Antibody variants against a Flammeovirga UPF0033 protein

The target is a UPF0033 domain-containing protein from Flammeovirga.

Target sequence: MESPELKKLDCSSLNCPMPIVKIAKAIKTMEIGEQVEVVATDPAFKADVEAWIRKTGHKMISFVEEGKSKTTVIEKTK

Starting antibody Fv, numbered sequentially along each chain: VH: QVQLVQSGAEVKKPGSSVKVSCKASGYSISNGYVEWVRQAPGQGLEWMGIILPIVGETDYNQRFKGRVTITADESTSTAYMELSSLRSEDTAVYYCARYIFKSYLGLDLWGQGTLVTVSS VL: DIVMTQTPLSLSVTPGQPASISCRSSQSLLASDGYTYLHWYLQKPGQSPQLLIYEVSNRFSGVPDRFSGSGSGTDFTLKISRVEAEDVGVYYCMQDTQEPVTFGQGTKLEIK

Backbone model:
Amino acid sequence: MESPELKKLDCSSLNCPMPIVKIAKAIKTMEIGEQVEVVATDPAFKADVEAWIRKTGHKMISFVEEGKSKTTVIEKTK
Amino acid sequence: QVQLVQSGAEVKKPGSSVKVSCKASGYSISNGYVEWVRQAPGQGLEWMGIILPIVGETDYNQRFKGRVTITADESTSTAYMELSSLRSEDTAVYYCARYIFKSYLGLDLWGQGTLVTVSS
Amino acid sequence: DIVMTQTPLSLSVTPGQPASISCRSSQSLLASDGYTYLHWYLQKPGQSPQLLIYEVSNRFSGVPDRFSGSGSGTDFTLKISRVEAEDVGVYYCMQDTQEPVTFGQGTKLEIK
Repeated sequence: MESPELKKLDCSSLNCPMPIVKIAKAIKTMEIGEQVEVVATDPAFKADVEAWIRKTGHKMISFVEEGKSKTTVIEKTK
Repeated sequence: QVQLVQSGAEVKKPGSSVKVSCKASGYSISNGYVEWVRQAPGQGLEWMGIILPIVGETDYNQRFKGRVTITADESTSTAYMELSSLRSEDTAVYYCARYIFKSYLGLDLWGQGTLVTVSS
Repeated sequence: DIVMTQTPLSLSVTPGQPASISCRSSQSLLASDGYTYLHWYLQKPGQSPQLLIYEVSNRFSGVPDRFSGSGSGTDFTLKISRVEAEDVGVYYCMQDTQEPVTFGQGTKLEIK
């Protein structure tokens, strides 16, 4: 039986650049093709994570905003 | 003032290595990325690679893979680029430039450049 | 690699006249996030490059409003409505959508 649960990082209450730091460290421990769901509340998070995706070549699966909460799913591609 | 200050010009022999430093002043390199770009005499700009200093994450232009190493020291707010197995075609001005967090800007601040001359 | 092609490679302009520089990419610069990471830089004689325009059309802080950028997809333009002596140098377009980051060949602007 495969577990459907995504790896999750809670970056709420963290300020730039700490959400990016946690993502980068988590990705190092993941297998190619694995996904992680990240939640953050920092206003800069969207800009910073989008830049990180371009600069690393990983894949952003989704990005959803709801109030101050920003949730993204990222897939390791290399 | 906010600036990137690079180490001085160097003259190198073919086959040797060079390491150029890039010190951030007025801000910390942990607040973004540092990227390296070179310019041969009378030529255009060529991107070499990037580091995210706060975690040490790097990526390189494949043209330089195996010859370029980019590092950073957060405590001194200094990034380094080392190019090995130098040849005359590596004669260029080497620039560091930053991409700052919390922005949508491109490379908004550049170092003054470091001339590396490779001659036999 | 995304090839960036600038035209013209050299421009000689009478002060007060307009100038236009074209940049074409070998593939679309529209990223999956919906933004287009096309930037323009000016390298004045003896200086480092400096940012003029980011994300196609946004002027960087301190850049005069006579500079404007436009375009989409693969075709981009930098315009200077009235060239001044201080605008002399080499203009580069740059894409940051996909690694490796690549630059156009440069357009040298001179005053005649």

All structures here are computed, and every effect on binding is an estimate that no experiment has checked.

1. What happens when VH D59Y puts an aromatic ring in place of an acid in CDR-H2? The mutation is predicted to diminish binding sharply. VH Asp59 forms a salt bridge with target Lys78, which a neutral tyrosine cannot do. Losing it may matter, but the variant cannot be placed reliably on the target, so its contacts are unknown. The starting design remains the parent, the design on which the next variant is built.

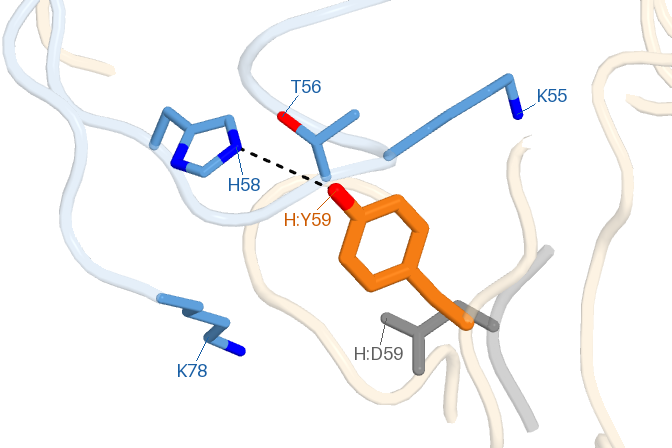
VH D59Y near target Lys55, Thr56, His58 and Lys78, with the old side chain gray, the new one orange and target residues blue. In every panel, a dashed line is a polar contact in that particular model; the description keeps to bonds found in a majority of the models.

2. Can leucine stand in for phenylalanine in CDR-H3, as in VH F101L? In this parent, the swap is predicted to diminish binding greatly and is dropped. VH Phe101 rests against target Cys16, Pro17 and Asp48. The smaller leucine may cover that patch less well, though there is no dependable model of the bound variant to show it.

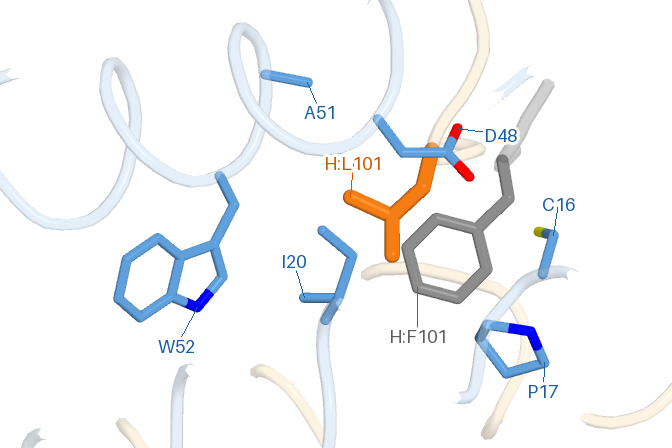
VH F101L among target Cys16, Pro17, Ile20, Asp48, Ala51 and Trp52.

3. How does VH Y33H, a change of ring in CDR-H1, fare? Strongly diminished binding is predicted, so tyrosine stays. VH Tyr33 lies against target Lys55, and a broad aromatic face generally suits lysine's long side chain. Histidine is smaller and more polar, a plausible handicap, but how this variant sits on the target is uncertain.

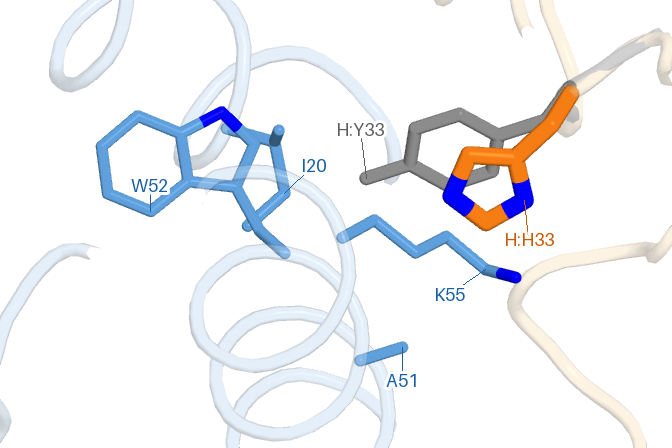
VH Y33H, laid onto the parent's pose, with target Ile20, Ala51, Trp52 and Lys55.

4. What does removing a charge from CDR-L3 with VL E99I do? It is predicted to boost binding, and this variant becomes the parent. VL Glu99 touches target Lys55 without forming a salt bridge, and isoleucine keeps the contact. A nonpolar neighbor may suit the lysine's hydrocarbon stem, although the contacts alone do not explain the gain.

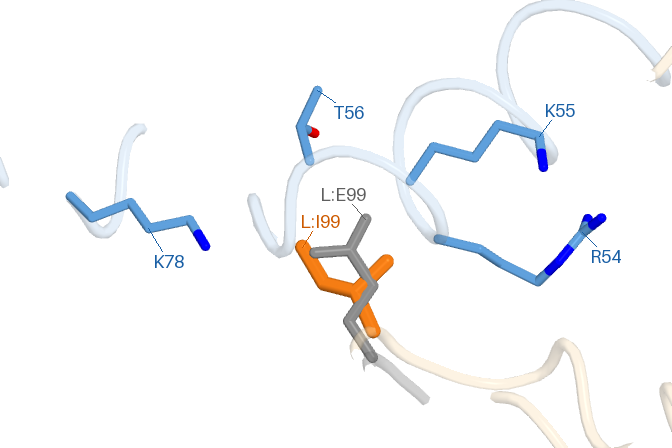
VL E99I beside target Arg54, Lys55, Thr56 and Lys78.

5. How does CDR-H3 take a proline, introduced by VH I100P? The prediction is a boost in binding, and the mutation is carried forward. Neither residue touches the target consistently, and elsewhere VH Ile54 loses contact with target Pro17. Proline restricts the backbone and might hold the loop in a useful shape, but that is only an inference.

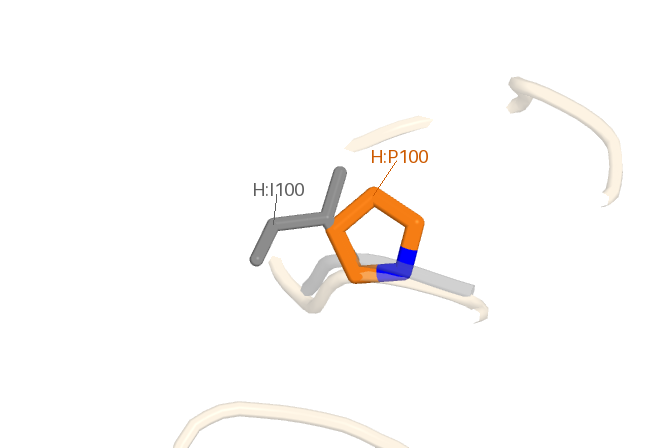
VH I100P, with no target residue near enough to be drawn.

6. What comes of adding bulk to CDR-H2 with VH I50W? Predicted binding is essentially unchanged, and the parent keeps isoleucine. VH Ile50 leans on target Lys55, while tryptophan also hydrogen-bonds to that residue's backbone and reaches target Thr56. VH Tyr104 shifts its hydrogen bond from target Glu50 to Asp48, and VH Tyr99 and Phe101 let go of target Ala51 and Asp48, respectively. The gains and losses may cancel.

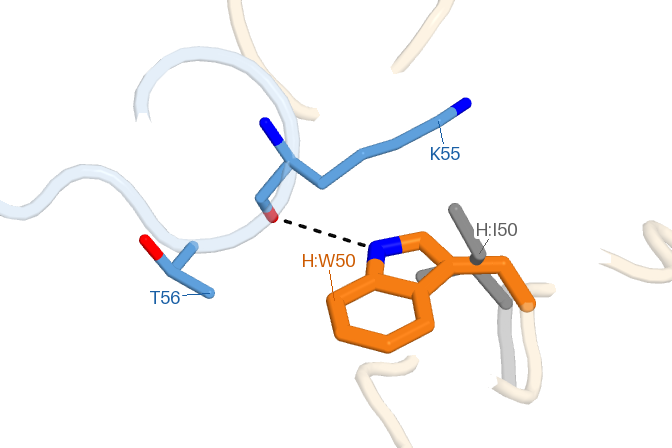
VH I50W next to target Lys55 and Thr56.

7. What if CDR-H1 and CDR-L1 change together, through VH N31M and VL Y35R? The pair is predicted to boost binding, and both mutations join the parent. VH Asn31 has no lasting partner on the target, whereas methionine makes a nonpolar contact with target Pro17. VL Tyr35 only grazes target Lys46 and Glu50, while arginine forms a salt bridge with the glutamate, despite lying near the positive lysine. Either mutation, or both, could account for the gain.

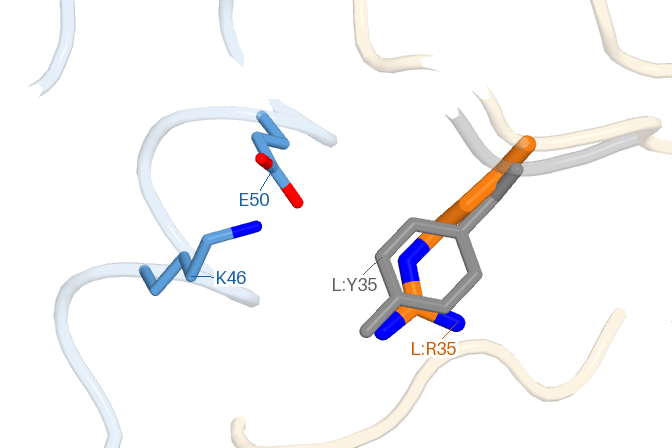
VL Y35R with target Lys46 and Glu50.

8. How does VH F101L behave in the current parent? This time predicted binding holds about level, and the mutation is not adopted. Leucine meets target Cys16, Pro17 and Asp48, just as phenylalanine does. The contrast with variant 2 suggests that the mutations acquired since then make the interface less dependent on the ring.

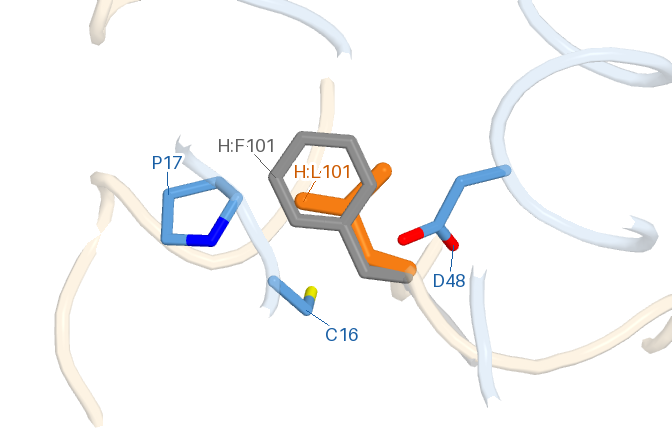
VH F101L against target Cys16, Pro17 and Asp48.

9. What follows when VL I99E restores the original glutamate? The models show little difference in binding, so isoleucine stays. Both side chains lie against target Lys55. The advantage seen in variant 4 apparently depends on the rest of the antibody, in a way these contacts do not reveal.

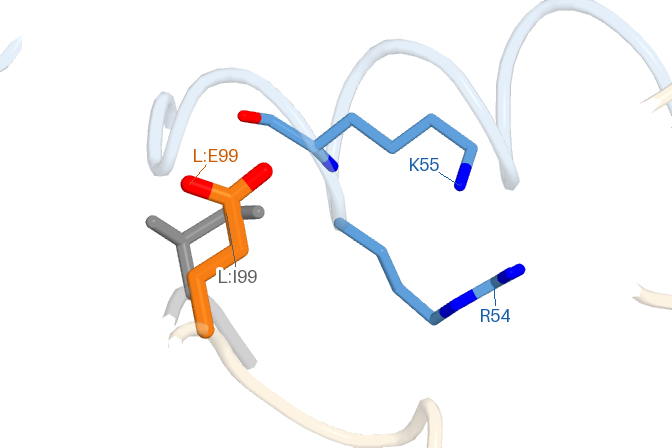
VL I99E near target Arg54 and Lys55.

10. Does an acid suit CDR-H1, as in VH Y33D? This variant is predicted to diminish binding severely and is set aside. Aspartate might seem a natural partner for target Lys55, but it removes the ring that lies against that lysine, and no trustworthy bound arrangement emerges. VH Glu35 and VL Asp96 already pair with the charge. Together with the histidine result, this suggests that the position needs tyrosine's broad surface.

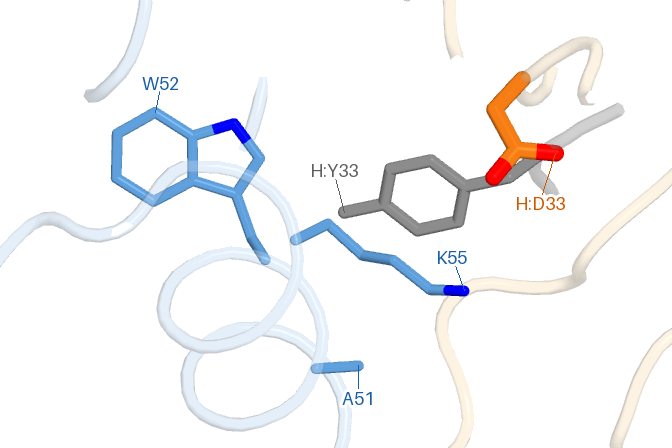
VH Y33D with target Ala51, Trp52 and Lys55.

11. What is the effect of combining VH L52Y in CDR-H2 with VL R35L in CDR-L1? Binding is predicted to diminish steeply, and neither is kept. Tyrosine settles against target Ile20 and Trp52, which VH Leu52 only brushes, and VH Val55 gains contact with target Lys25 and Lys28. However, VL Leu35 gives up the salt bridge to target Glu50, and VH Met31, Tyr99 and Phe101 part from target Pro17, Ala51 and Asp48, respectively. The cause could be the missing charge, a shift forced by the larger ring, or both.

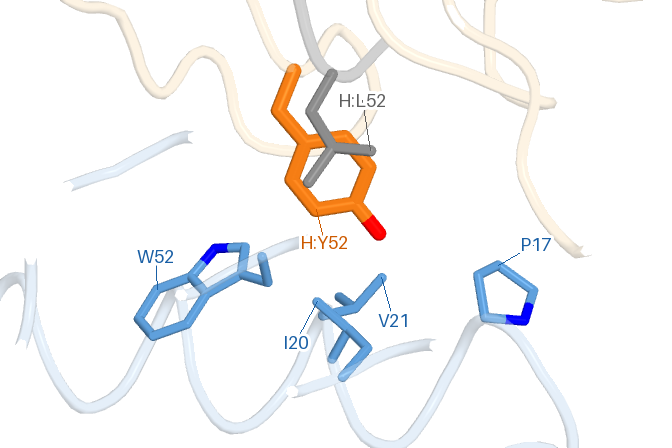
VH L52Y among target Pro17, Ile20, Val21 and Trp52.

12. How do tyrosines fare in CDR-H2 and CDR-H3, with VH E57Y and VH S103Y? Together they are predicted to diminish binding greatly, leaving the parent as it is. VH Glu57 hydrogen-bonds to target Trp52, whereas tyrosine bonds to the backbone of target Lys55 and touches Thr56. VH Ser103 skims target Ala47, but its replacement finds no stable contact, and VH Tyr104 loses its hydrogen bond to target Glu50. The mutations' separate effects cannot be read from this variant.

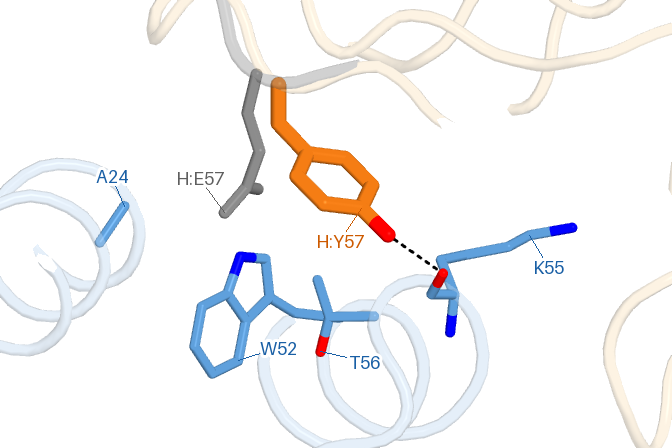
VH E57Y with target Ala24, Trp52, Lys55 and Thr56.

13. And what of VH S103N, which exchanges one polar residue for another? It too is predicted to diminish binding sharply, so serine stays. The faint contact with target Ala47 disappears, and VH Met31, Tyr99 and Phe101 suffer the same losses as in variant 11. VH Asp59 regains its salt bridge to target Lys78, and VH Tyr104 bonds to target Asp48, apparently without compensating. Serine's small size may matter to the loop's shape, which would also fit variant 12.

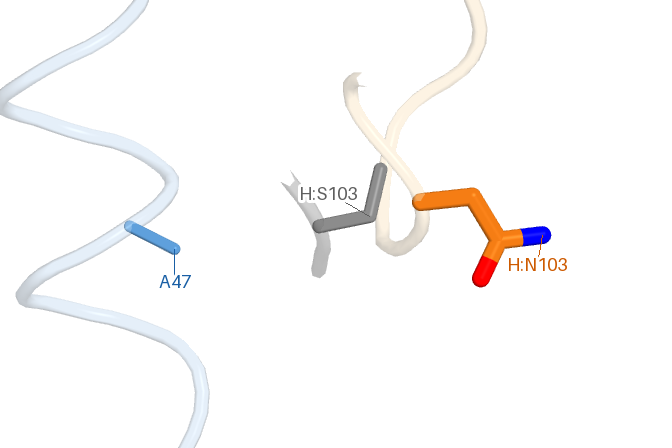
VH S103N beside target Ala47.

14. Does a longer side chain in CDR-L3, from VL T97M, make a difference? Binding is predicted to stay much the same, and the parent is retained. Methionine, like threonine, makes only glancing contact with target Arg54. The salt bridge between VL Arg35 and target Glu50 is lost at no evident cost, a reason not to credit it alone for variant 7.

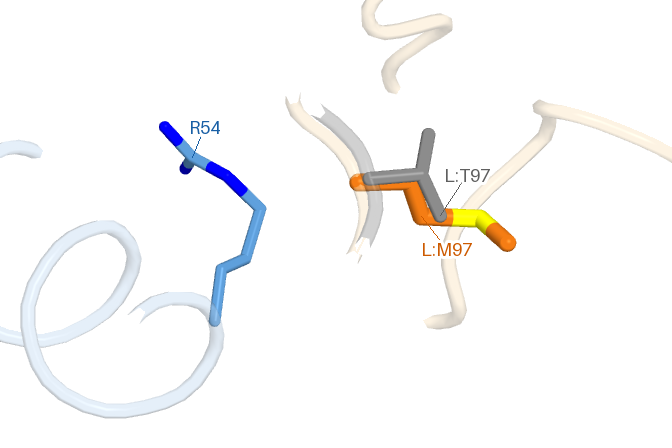
VL T97M near target Arg54.

15. What results from turning an acid into an amide in CDR-L1 with VL D33N? No clear change in binding is predicted, and aspartate is kept. VL Asp33 sits against target Glu50 despite their shared negative charge. Asparagine preserves the contact and adds a hydrogen bond, while VL Arg35 no longer lies close to target Lys46. The chemistry looks more favorable, so the contacts leave the flat outcome unexplained.

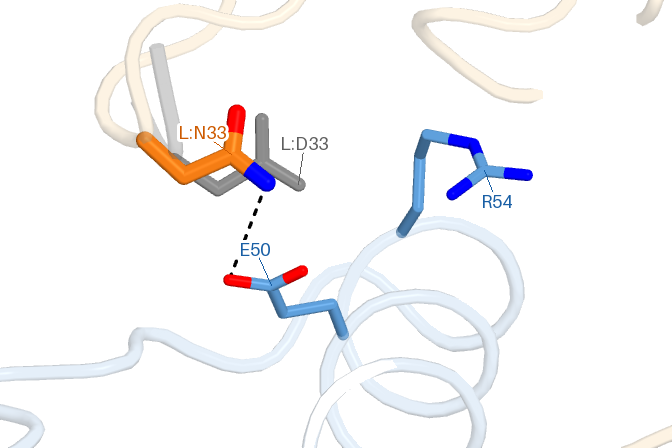
VL D33N with target Glu50 and Arg54.

16. How does isoleucine compare with phenylalanine in VH F101I? The mutation is predicted to diminish binding and is not taken up. Isoleucine holds on to target Pro17 but loses Cys16 and Asp48, and VH Lys102 also loses target Cys16. Since leucine is tolerated in this same parent, shape is the likely issue: isoleucine branches closer to the backbone and may not span the patch.

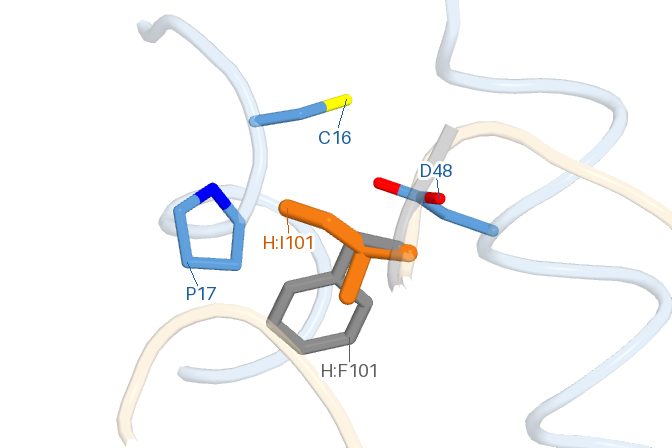
VH F101I beside target Cys16, Pro17 and Asp48.

The best design overall is variant 7, which carries VH N31M, VH I100P, VL Y35R and VL E99I. Together they are predicted to boost binding greatly over the start, and the interface is modeled with confidence.

Final sequence: VH: QVQLVQSGAEVKKPGSSVKVSCKASGYSISMGYVEWVRQAPGQGLEWMGIILPIVGETDYNQRFKGRVTITADESTSTAYMELSSLRSEDTAVYYCARYPFKSYLGLDLWGQGTLVTVSS VL: DIVMTQTPLSLSVTPGQPASISCRSSQSLLASDGRTYLHWYLQKPGQSPQLLIYEVSNRFSGVPDRFSGSGSGTDFTLKISRVEAEDVGVYYCMQDTQIPVTFGQGTKLEIK

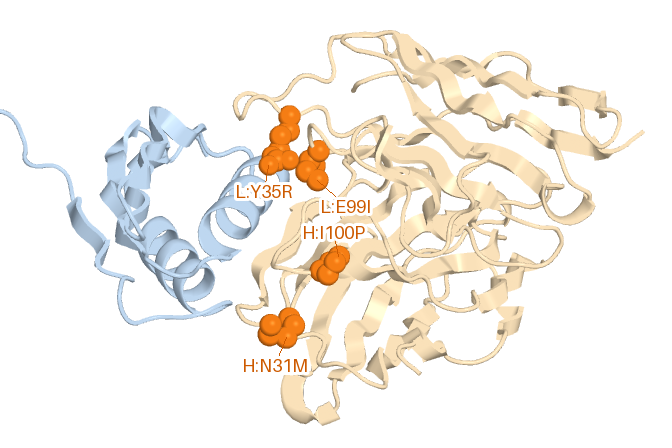
The whole final complex, with the target pale blue, the antibody pale orange and side chains that differ from the start as orange spheres.

Against this target, the predictions favor surrounding its helical Arg54 and Lys55 with acids for their charges (VH Glu35, VL Asp96) and aromatic rings for their long side chains (VH Tyr33, VH Tyr99, VL Tyr37). They favor nonpolar cover over target Cys16, Pro17, Val21 and Ala24, supplied by VH Met31, Ile54, Val55 and Phe101. Polar partners complete the modeled site: VH Glu57 for target Trp52, VH Lys102 for target Asp48 through a backbone hydrogen bond, and VH Tyr104 and VL Arg35 for target Glu50. In CDR-H3, VH Pro100 and Ser103 are preferred despite little or no target contact.

The predictions argue against histidine or aspartate at VH 33, isoleucine at VH 101, larger residues at VH 103 and, at least in the starting design, tyrosine at VH 59. They also disfavor the paired mutations of variants 11 and 12. Added bulk or an extra hydrogen bond does not by itself boost predicted binding, so a new contact is best weighed against what shifts elsewhere in the interface.